User: The target is an EAL domain-containing protein from Clostridium.

Target sequence: MSIENELEKILAEKSINTVFQPIVSLKNGFVIGYEALSRGPEGSPLYFPDKLFSTTEKYNKTWELEFLCRVKALKRQIQLIKINYYL

Starting nanobody: EVKLVESGGGLVQPGGSLRLSCAASGSISDFYTMGWYRQTPGKQRDLVADITSRGSTYYGDSVKGRFTISRDNTKNTVYLQMNSLKPEDTAVYYCYGRTYSGVEYWGQGTQVTVSS

Expert: All structures and binding effects here are computed rather than measured, and may be mistaken.

User: Binder Arg98 lies against target Phe53 and salt-bridges Glu66, close to the like-charged Arg70. Which binds more strongly, Arg98Asn or the parent sequence?

Expert: The parent sequence, by a wide predicted margin. The variant has no reliable pose, probably because the short, neutral asparagine cannot replace the salt bridge.

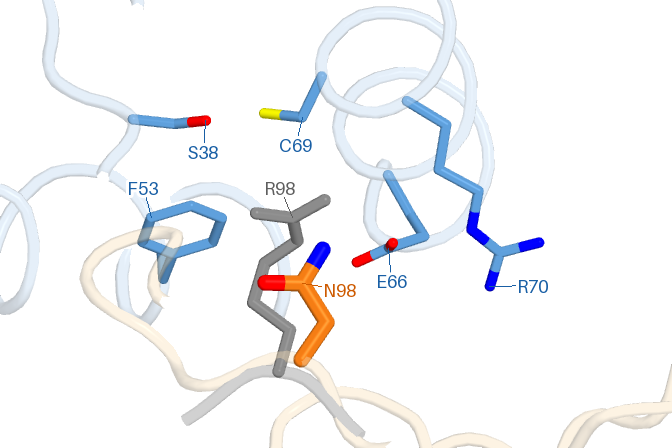
Arg98Asn near target Phe53, Glu66 and Arg70, with the old side chain gray, the new one orange and target residues blue. Only one of the repeated predictions is pictured each time, with dashes for its possible hydrogen bonds; only those that persist from model to model count as bonds in the text.

User: Binder Tyr100 contacts target Phe53 and Ser54, hydrogen-bonds to Glu57, and pairs backbones with target Asp50. What does Tyr100Gln do to the complex?

Expert: It is predicted to weaken it greatly. No clear binding mode emerges, which suggests that glutamine's polar tip cannot substitute for the broad ring.

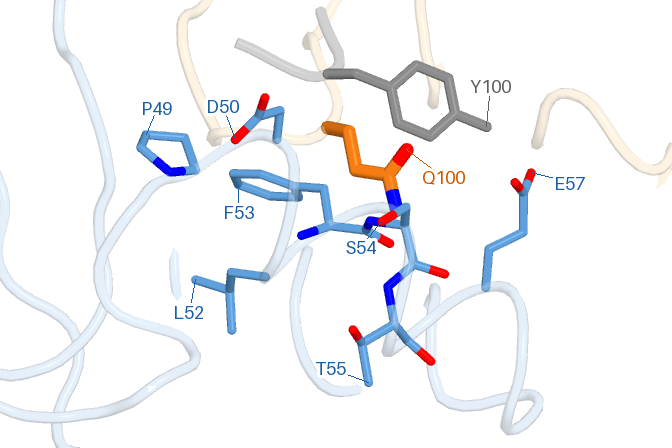
Tyr100Gln beside target Asp50, Phe53, Ser54 and Glu57.

User: Consider Tyr100Val, at that same contact with target Phe53 and Glu57. Does it raise, lower or preserve binding?

Expert: It lowers predicted binding sharply, leaving the pose uncertain. Valine is hydrophobic, but presumably lacks the necessary reach and hydroxyl.

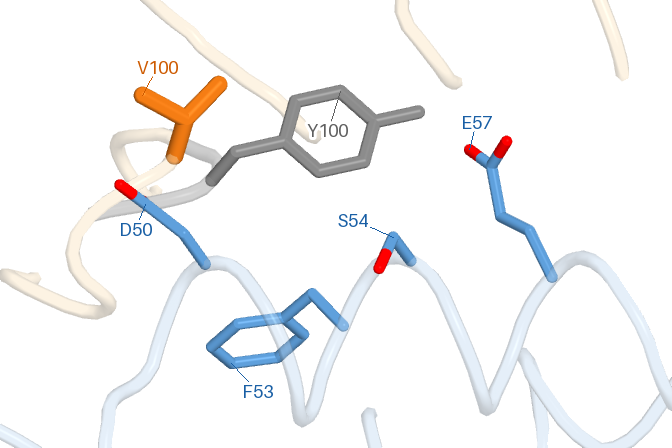
Tyr100Val with target Asp50, Phe53, Ser54 and Glu57.

User: Binder Tyr32 rests against target Phe53 and Thr62, hydrogen-bonding to Thr56 and the Thr62 backbone. Claim: Tyr32Thr binds better. Agree or disagree?

Expert: Disagree; it is predicted to bind far worse and cannot be placed reliably. Threonine keeps a hydroxyl, but probably holds it too far from those partners.

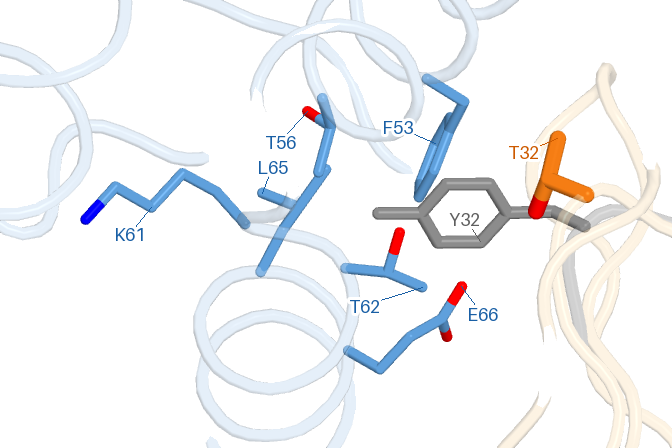
Tyr32Thr among target Phe53, Thr56 and Thr62.

User: Binder Val103 touches target Glu35. Would Val103Tyr bind more weakly or more strongly?

Expert: Probably neither; the predictions are roughly equal, so valine stays. Tyrosine contacts target Gln21, Glu35 and Leu37 and hydrogen-bonds to Gln21, while binder Arg98 is no longer close to target Arg70. These apparent gains bring no clear benefit.

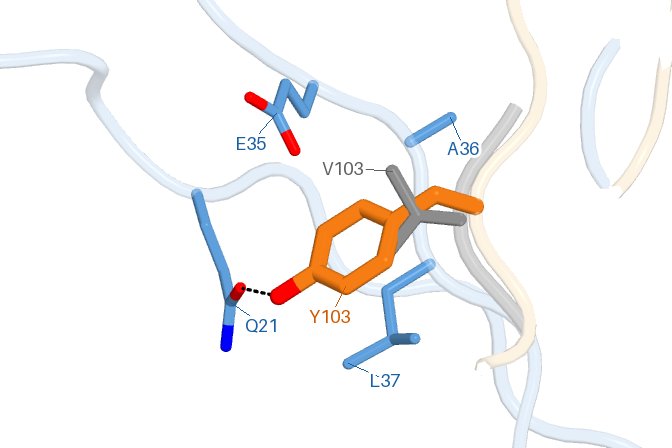
Val103Tyr near target Gln21, Glu35 and Leu37.

User: Binder Thr52, in CDR2, sits against target Thr62. Is binding impaired by Thr52Ile?

Expert: Yes, severely, according to the prediction. No dependable pose remains; the larger, nonpolar isoleucine may crowd a snug contact.

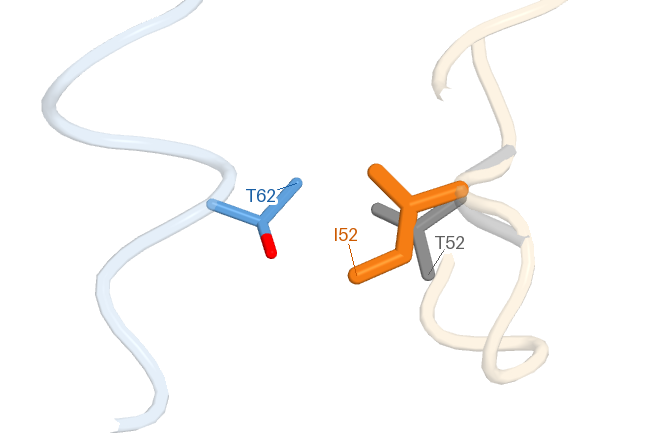
Thr52Ile beside target Thr62.

User: Rank Tyr32Gln, which replaces the CDR1 ring against target Phe53 and Thr62, against the parent sequence.

Expert: The parent sequence is predicted to bind much more strongly. The variant's placement is unresolved, and a flexible amide likely cannot reproduce the ring's packing.

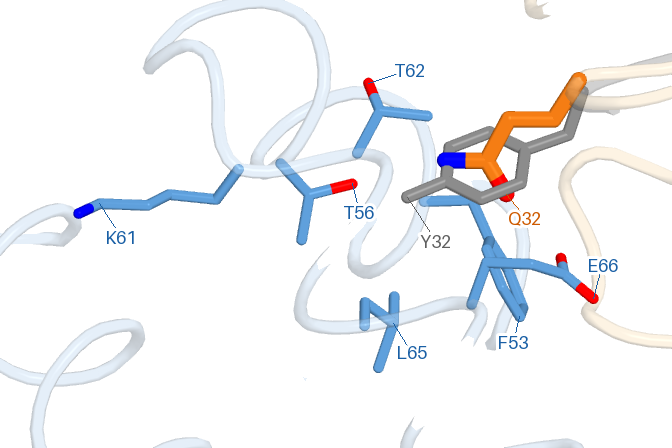
Tyr32Gln with target Phe53, Thr56 and Thr62.

User: What does Tyr32Asn, at that same site by target Thr56 and Thr62, do to the strength of the complex?

Expert: It greatly weakens the modelled complex, with no settled pose. Asparagine is shorter still, so it probably cannot span the gap.

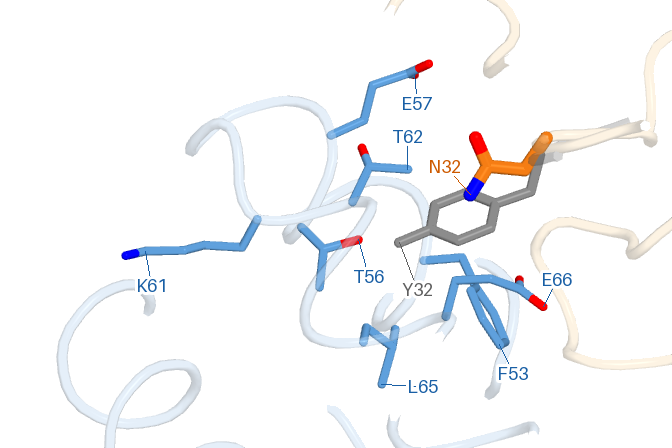
Tyr32Asn near target Phe53, Thr56 and Thr62.

User: Consider Tyr32His, a different ring for the contact with target Phe53. Is binding raised, lowered or preserved?

Expert: Predicted binding is lowered, though less drastically than with the earlier replacements here. The pose is again uncertain, but the smaller aromatic ring may recover some of tyrosine's packing.

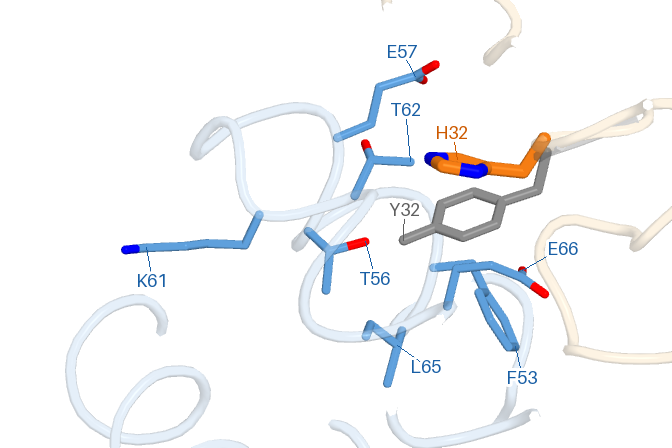
Tyr32His among target Phe53, Thr56 and Thr62.

User: Claim: Tyr32Ser, at the position that hydrogen-bonds to target Thr56, makes a better binder. Agree or disagree?

Expert: Disagree; computed binding is far worse, with no convincing pose. As with threonine, a hydroxyl without the supporting ring seems insufficient.

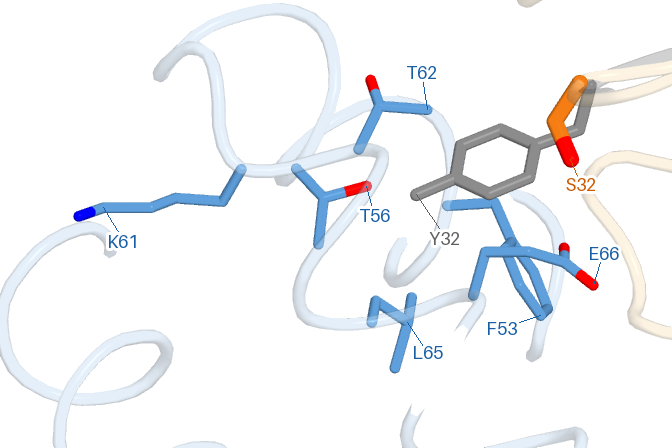
Tyr32Ser beside target Phe53, Thr56 and Thr62.

User: Binder Tyr32 and Arg98 both touch target Phe53, and binder Tyr58 lies on target Trp63. Would combining Tyr32Leu, Tyr58Ile and Arg98Gly make binding weaker or stronger?

Expert: Much weaker is the prediction, and the variant cannot be placed with confidence. Losing Tyr32 and Arg98 is a plausible cause, though the individual effects cannot be separated.

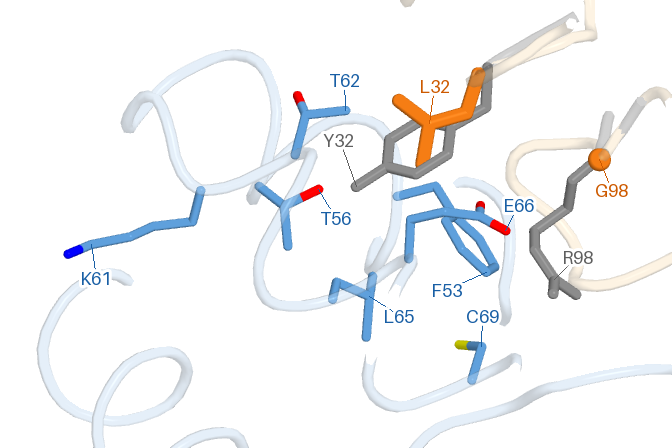
Tyr32Leu and Arg98Gly near target Phe53, Thr62 and Glu66.

User: Binder Tyr96 hydrogen-bonds to target Arg70, Tyr100 to target Glu57, and Glu104 to the target's Ala36 backbone. Is binding impaired by Tyr96Arg, Tyr100Ile and Glu104Pro together?

Expert: Yes, the predicted loss is large, with no trustworthy pose. Arginine may repel target Arg70, isoleucine lacks the ring, and proline has no backbone NH for strand pairing. Any of these could contribute.

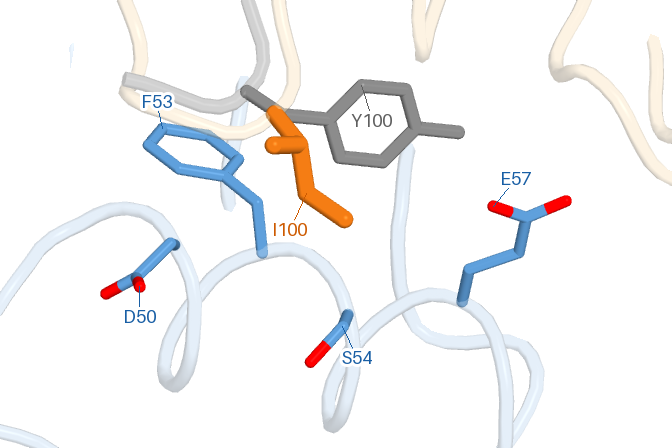
Tyr100Ile with target Asp50, Phe53, Ser54 and Glu57.

User: Tyr100His changes the ring against target Phe53 and Glu57. Which binds more strongly, variant or parent sequence?

Expert: The parent sequence, by far, in the prediction. The variant has no well-defined pose, so aromatic character alone seems inadequate without tyrosine's length and hydroxyl.

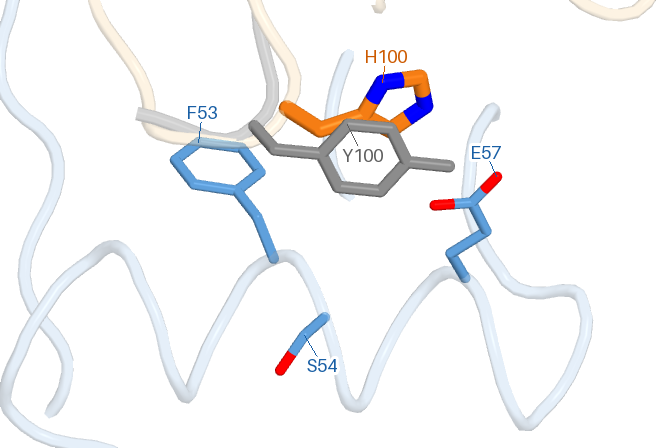
Tyr100His beside target Phe53, Ser54 and Glu57.

User: Binder Ser101, in CDR3, only grazes target Leu37 and Pro49. What does Ser101Gly do to the complex?

Expert: It strengthens the modelled complex and joins the parent sequence. Glycine grazes the same residues, so contacts do not explain the gain. It may ease the turn between binder Tyr100 and Gly102, which both bond to the target's backbone.

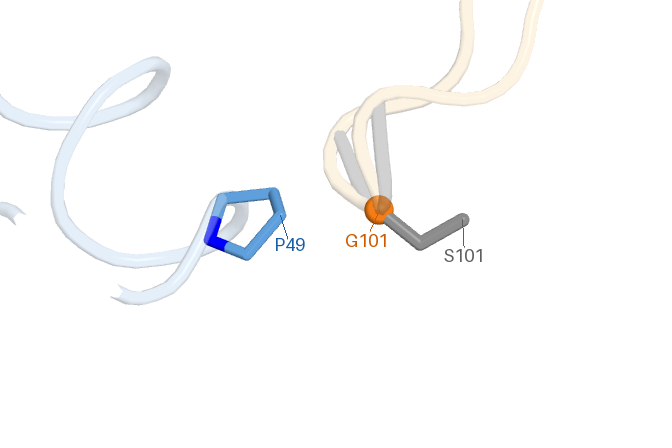
Ser101Gly near target Pro49.

User: Consider Asp50Gly, where the binder's CDR2 aspartate lies against target Trp63. Does it raise, lower or preserve binding?

Expert: It raises predicted binding and is carried forward. Glycine hardly reaches Trp63, while target Arg70 gains contact with binder Glu104 and is no longer close to binder Arg98. Removing a charge beside the tryptophan may reduce the cost of shedding water there.

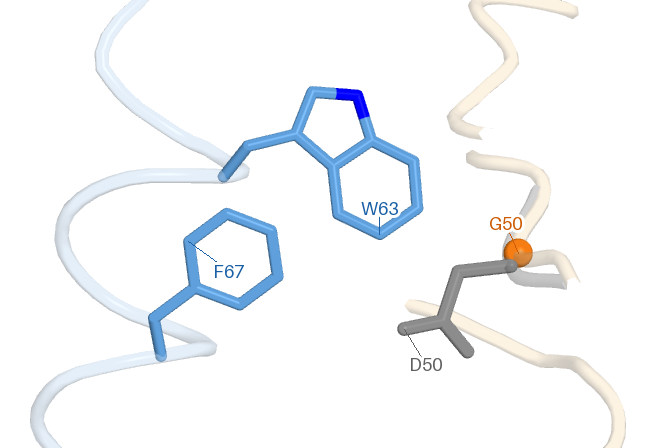
Asp50Gly with target Trp63 and Phe67.

User: Binder Thr33 now touches target Trp63, binder Tyr96 touches target Arg70, and both hydrogen-bond to target Glu66. Binder Tyr58 covers target Trp63 and Phe67. Claim: Thr33Ala, Tyr58Ile and Tyr96Met together bind better. Agree or disagree?

Expert: Agree; the variant is predicted to bind better and becomes the parent sequence. Alanine touches target Glu66, isoleucine keeps both aromatic contacts, and methionine lies along target Arg70. Both hydrogen bonds disappear, as do the contacts of binder Tyr100 with target Ser54 and binder Glu104 with target Arg70. Smaller nonpolar side chains may fit more easily, but no single replacement can be credited.

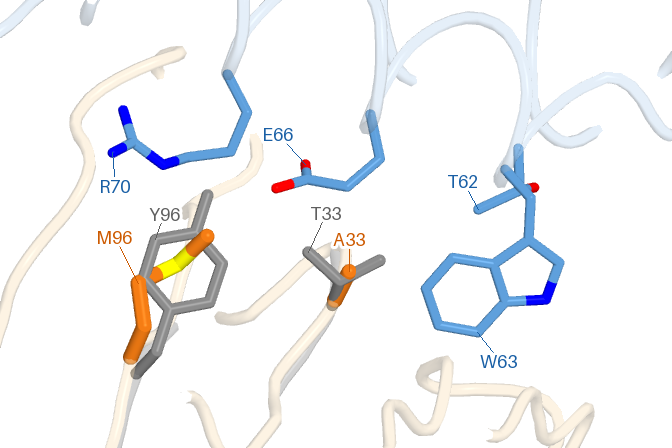
Thr33Ala and Tyr96Met near target Trp63, Glu66 and Arg70.

User: Binder Tyr100 still contacts target Phe53, Glu57 and the Asp50 backbone. Would Tyr100Gln bind more weakly or more strongly than this parent sequence?

Expert: Far more weakly, the prediction says. Glutamine only brushes those residues and target Pro49, and binder Ser53 loses its hydrogen bond to target Glu57. New contacts from binder Tyr32 to target Glu57 and binder Ala33 to target Trp63 apparently cannot make up for the ring.

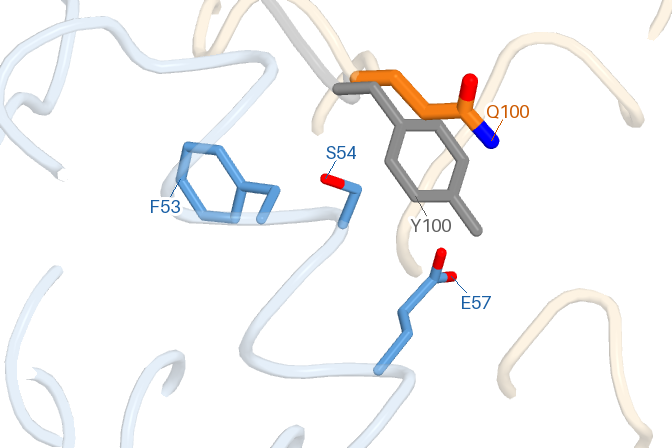
Tyr100Gln beside target Phe53, Ser54 and Glu57.

User: Binder Arg98 now hydrogen-bonds to target Ser38, touches Phe53 and Cys69, and salt-bridges Glu66. Is binding impaired by Arg98Asp?

Expert: Yes, it is expected to fall steeply, and no credible pose remains. Aspartate likely turns attraction to target Glu66 into repulsion, while also giving up arginine's reach.

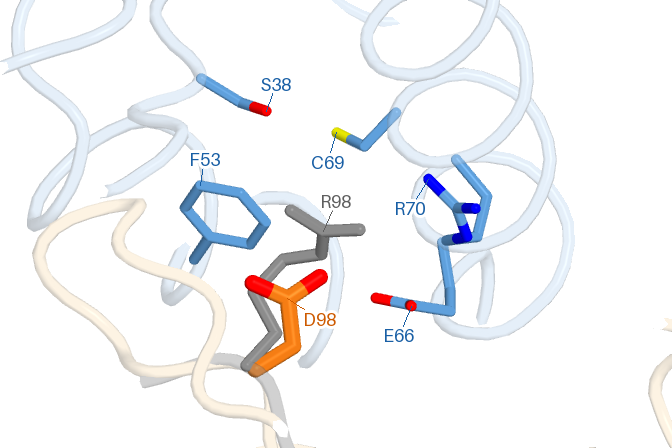
Arg98Asp among target Ser38, Phe53, Glu66 and Cys69.

User: Binder Ser56 hydrogen-bonds to target Trp63. Rank Ser56Thr against the parent sequence.

Expert: They look equivalent in the prediction, so serine stays. Threonine only skims Trp63, but binder Ala33 now touches it, binder Tyr32 meets target Thr56, and binder Arg54 hydrogen-bonds to target Asn60. These changes may offset one another.

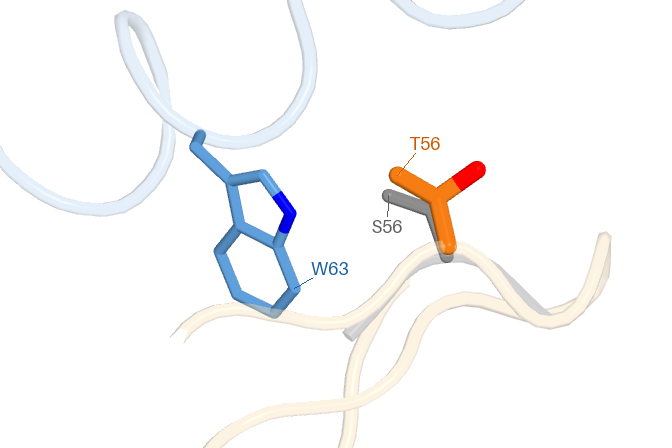
Ser56Thr beside target Trp63.

User: Which design is best overall?

Expert: The one carrying Thr33Ala, Asp50Gly, Tyr58Ile, Tyr96Met and Ser101Gly. It is predicted to bind far better than the starting nanobody, with moderate confidence in its interface.

Final sequence: EVKLVESGGGLVQPGGSLRLSCAASGSISDFYAMGWYRQTPGKQRDLVAGITSRGSTIYGDSVKGRFTISRDNTKNTVYLQMNSLKPEDTAVYYCMGRTYGGVEYWGQGTQVTVSS

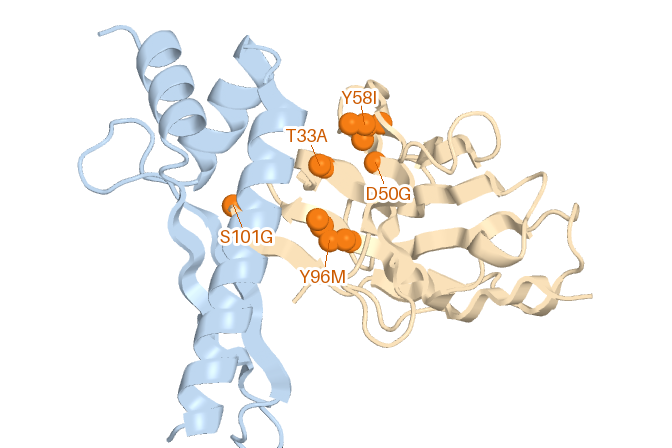
The final complex, with the target pale blue, the binder pale orange and side chains that differ from the start as orange spheres.

User: What does this target want from a binder?

Expert: The predictions favor binder Tyr32, Arg98 and Tyr100 gathered around target Phe53. The tyrosines offer broad rings and hydrogen bonds to target Thr62 and Glu57, and the arginine offers a long, positive side chain for target Glu66. Alongside them, binder Gly102 and Glu104 pair their backbones with the target strand at Ser38 and Ala36.

Around that core, they favor glycine at binder positions 50 and 101 and, as a set, nonpolar Ala33, Ile58 and Met96, with the isoleucine covering target Trp63 and Phe67. Binder position 56 tolerates threonine and 103 tolerates tyrosine, without clear gain.

They disfavor smaller substitutes for either tyrosine, even histidine, as well as a short neutral or acidic residue at binder position 98, and isoleucine in place of binder Thr52.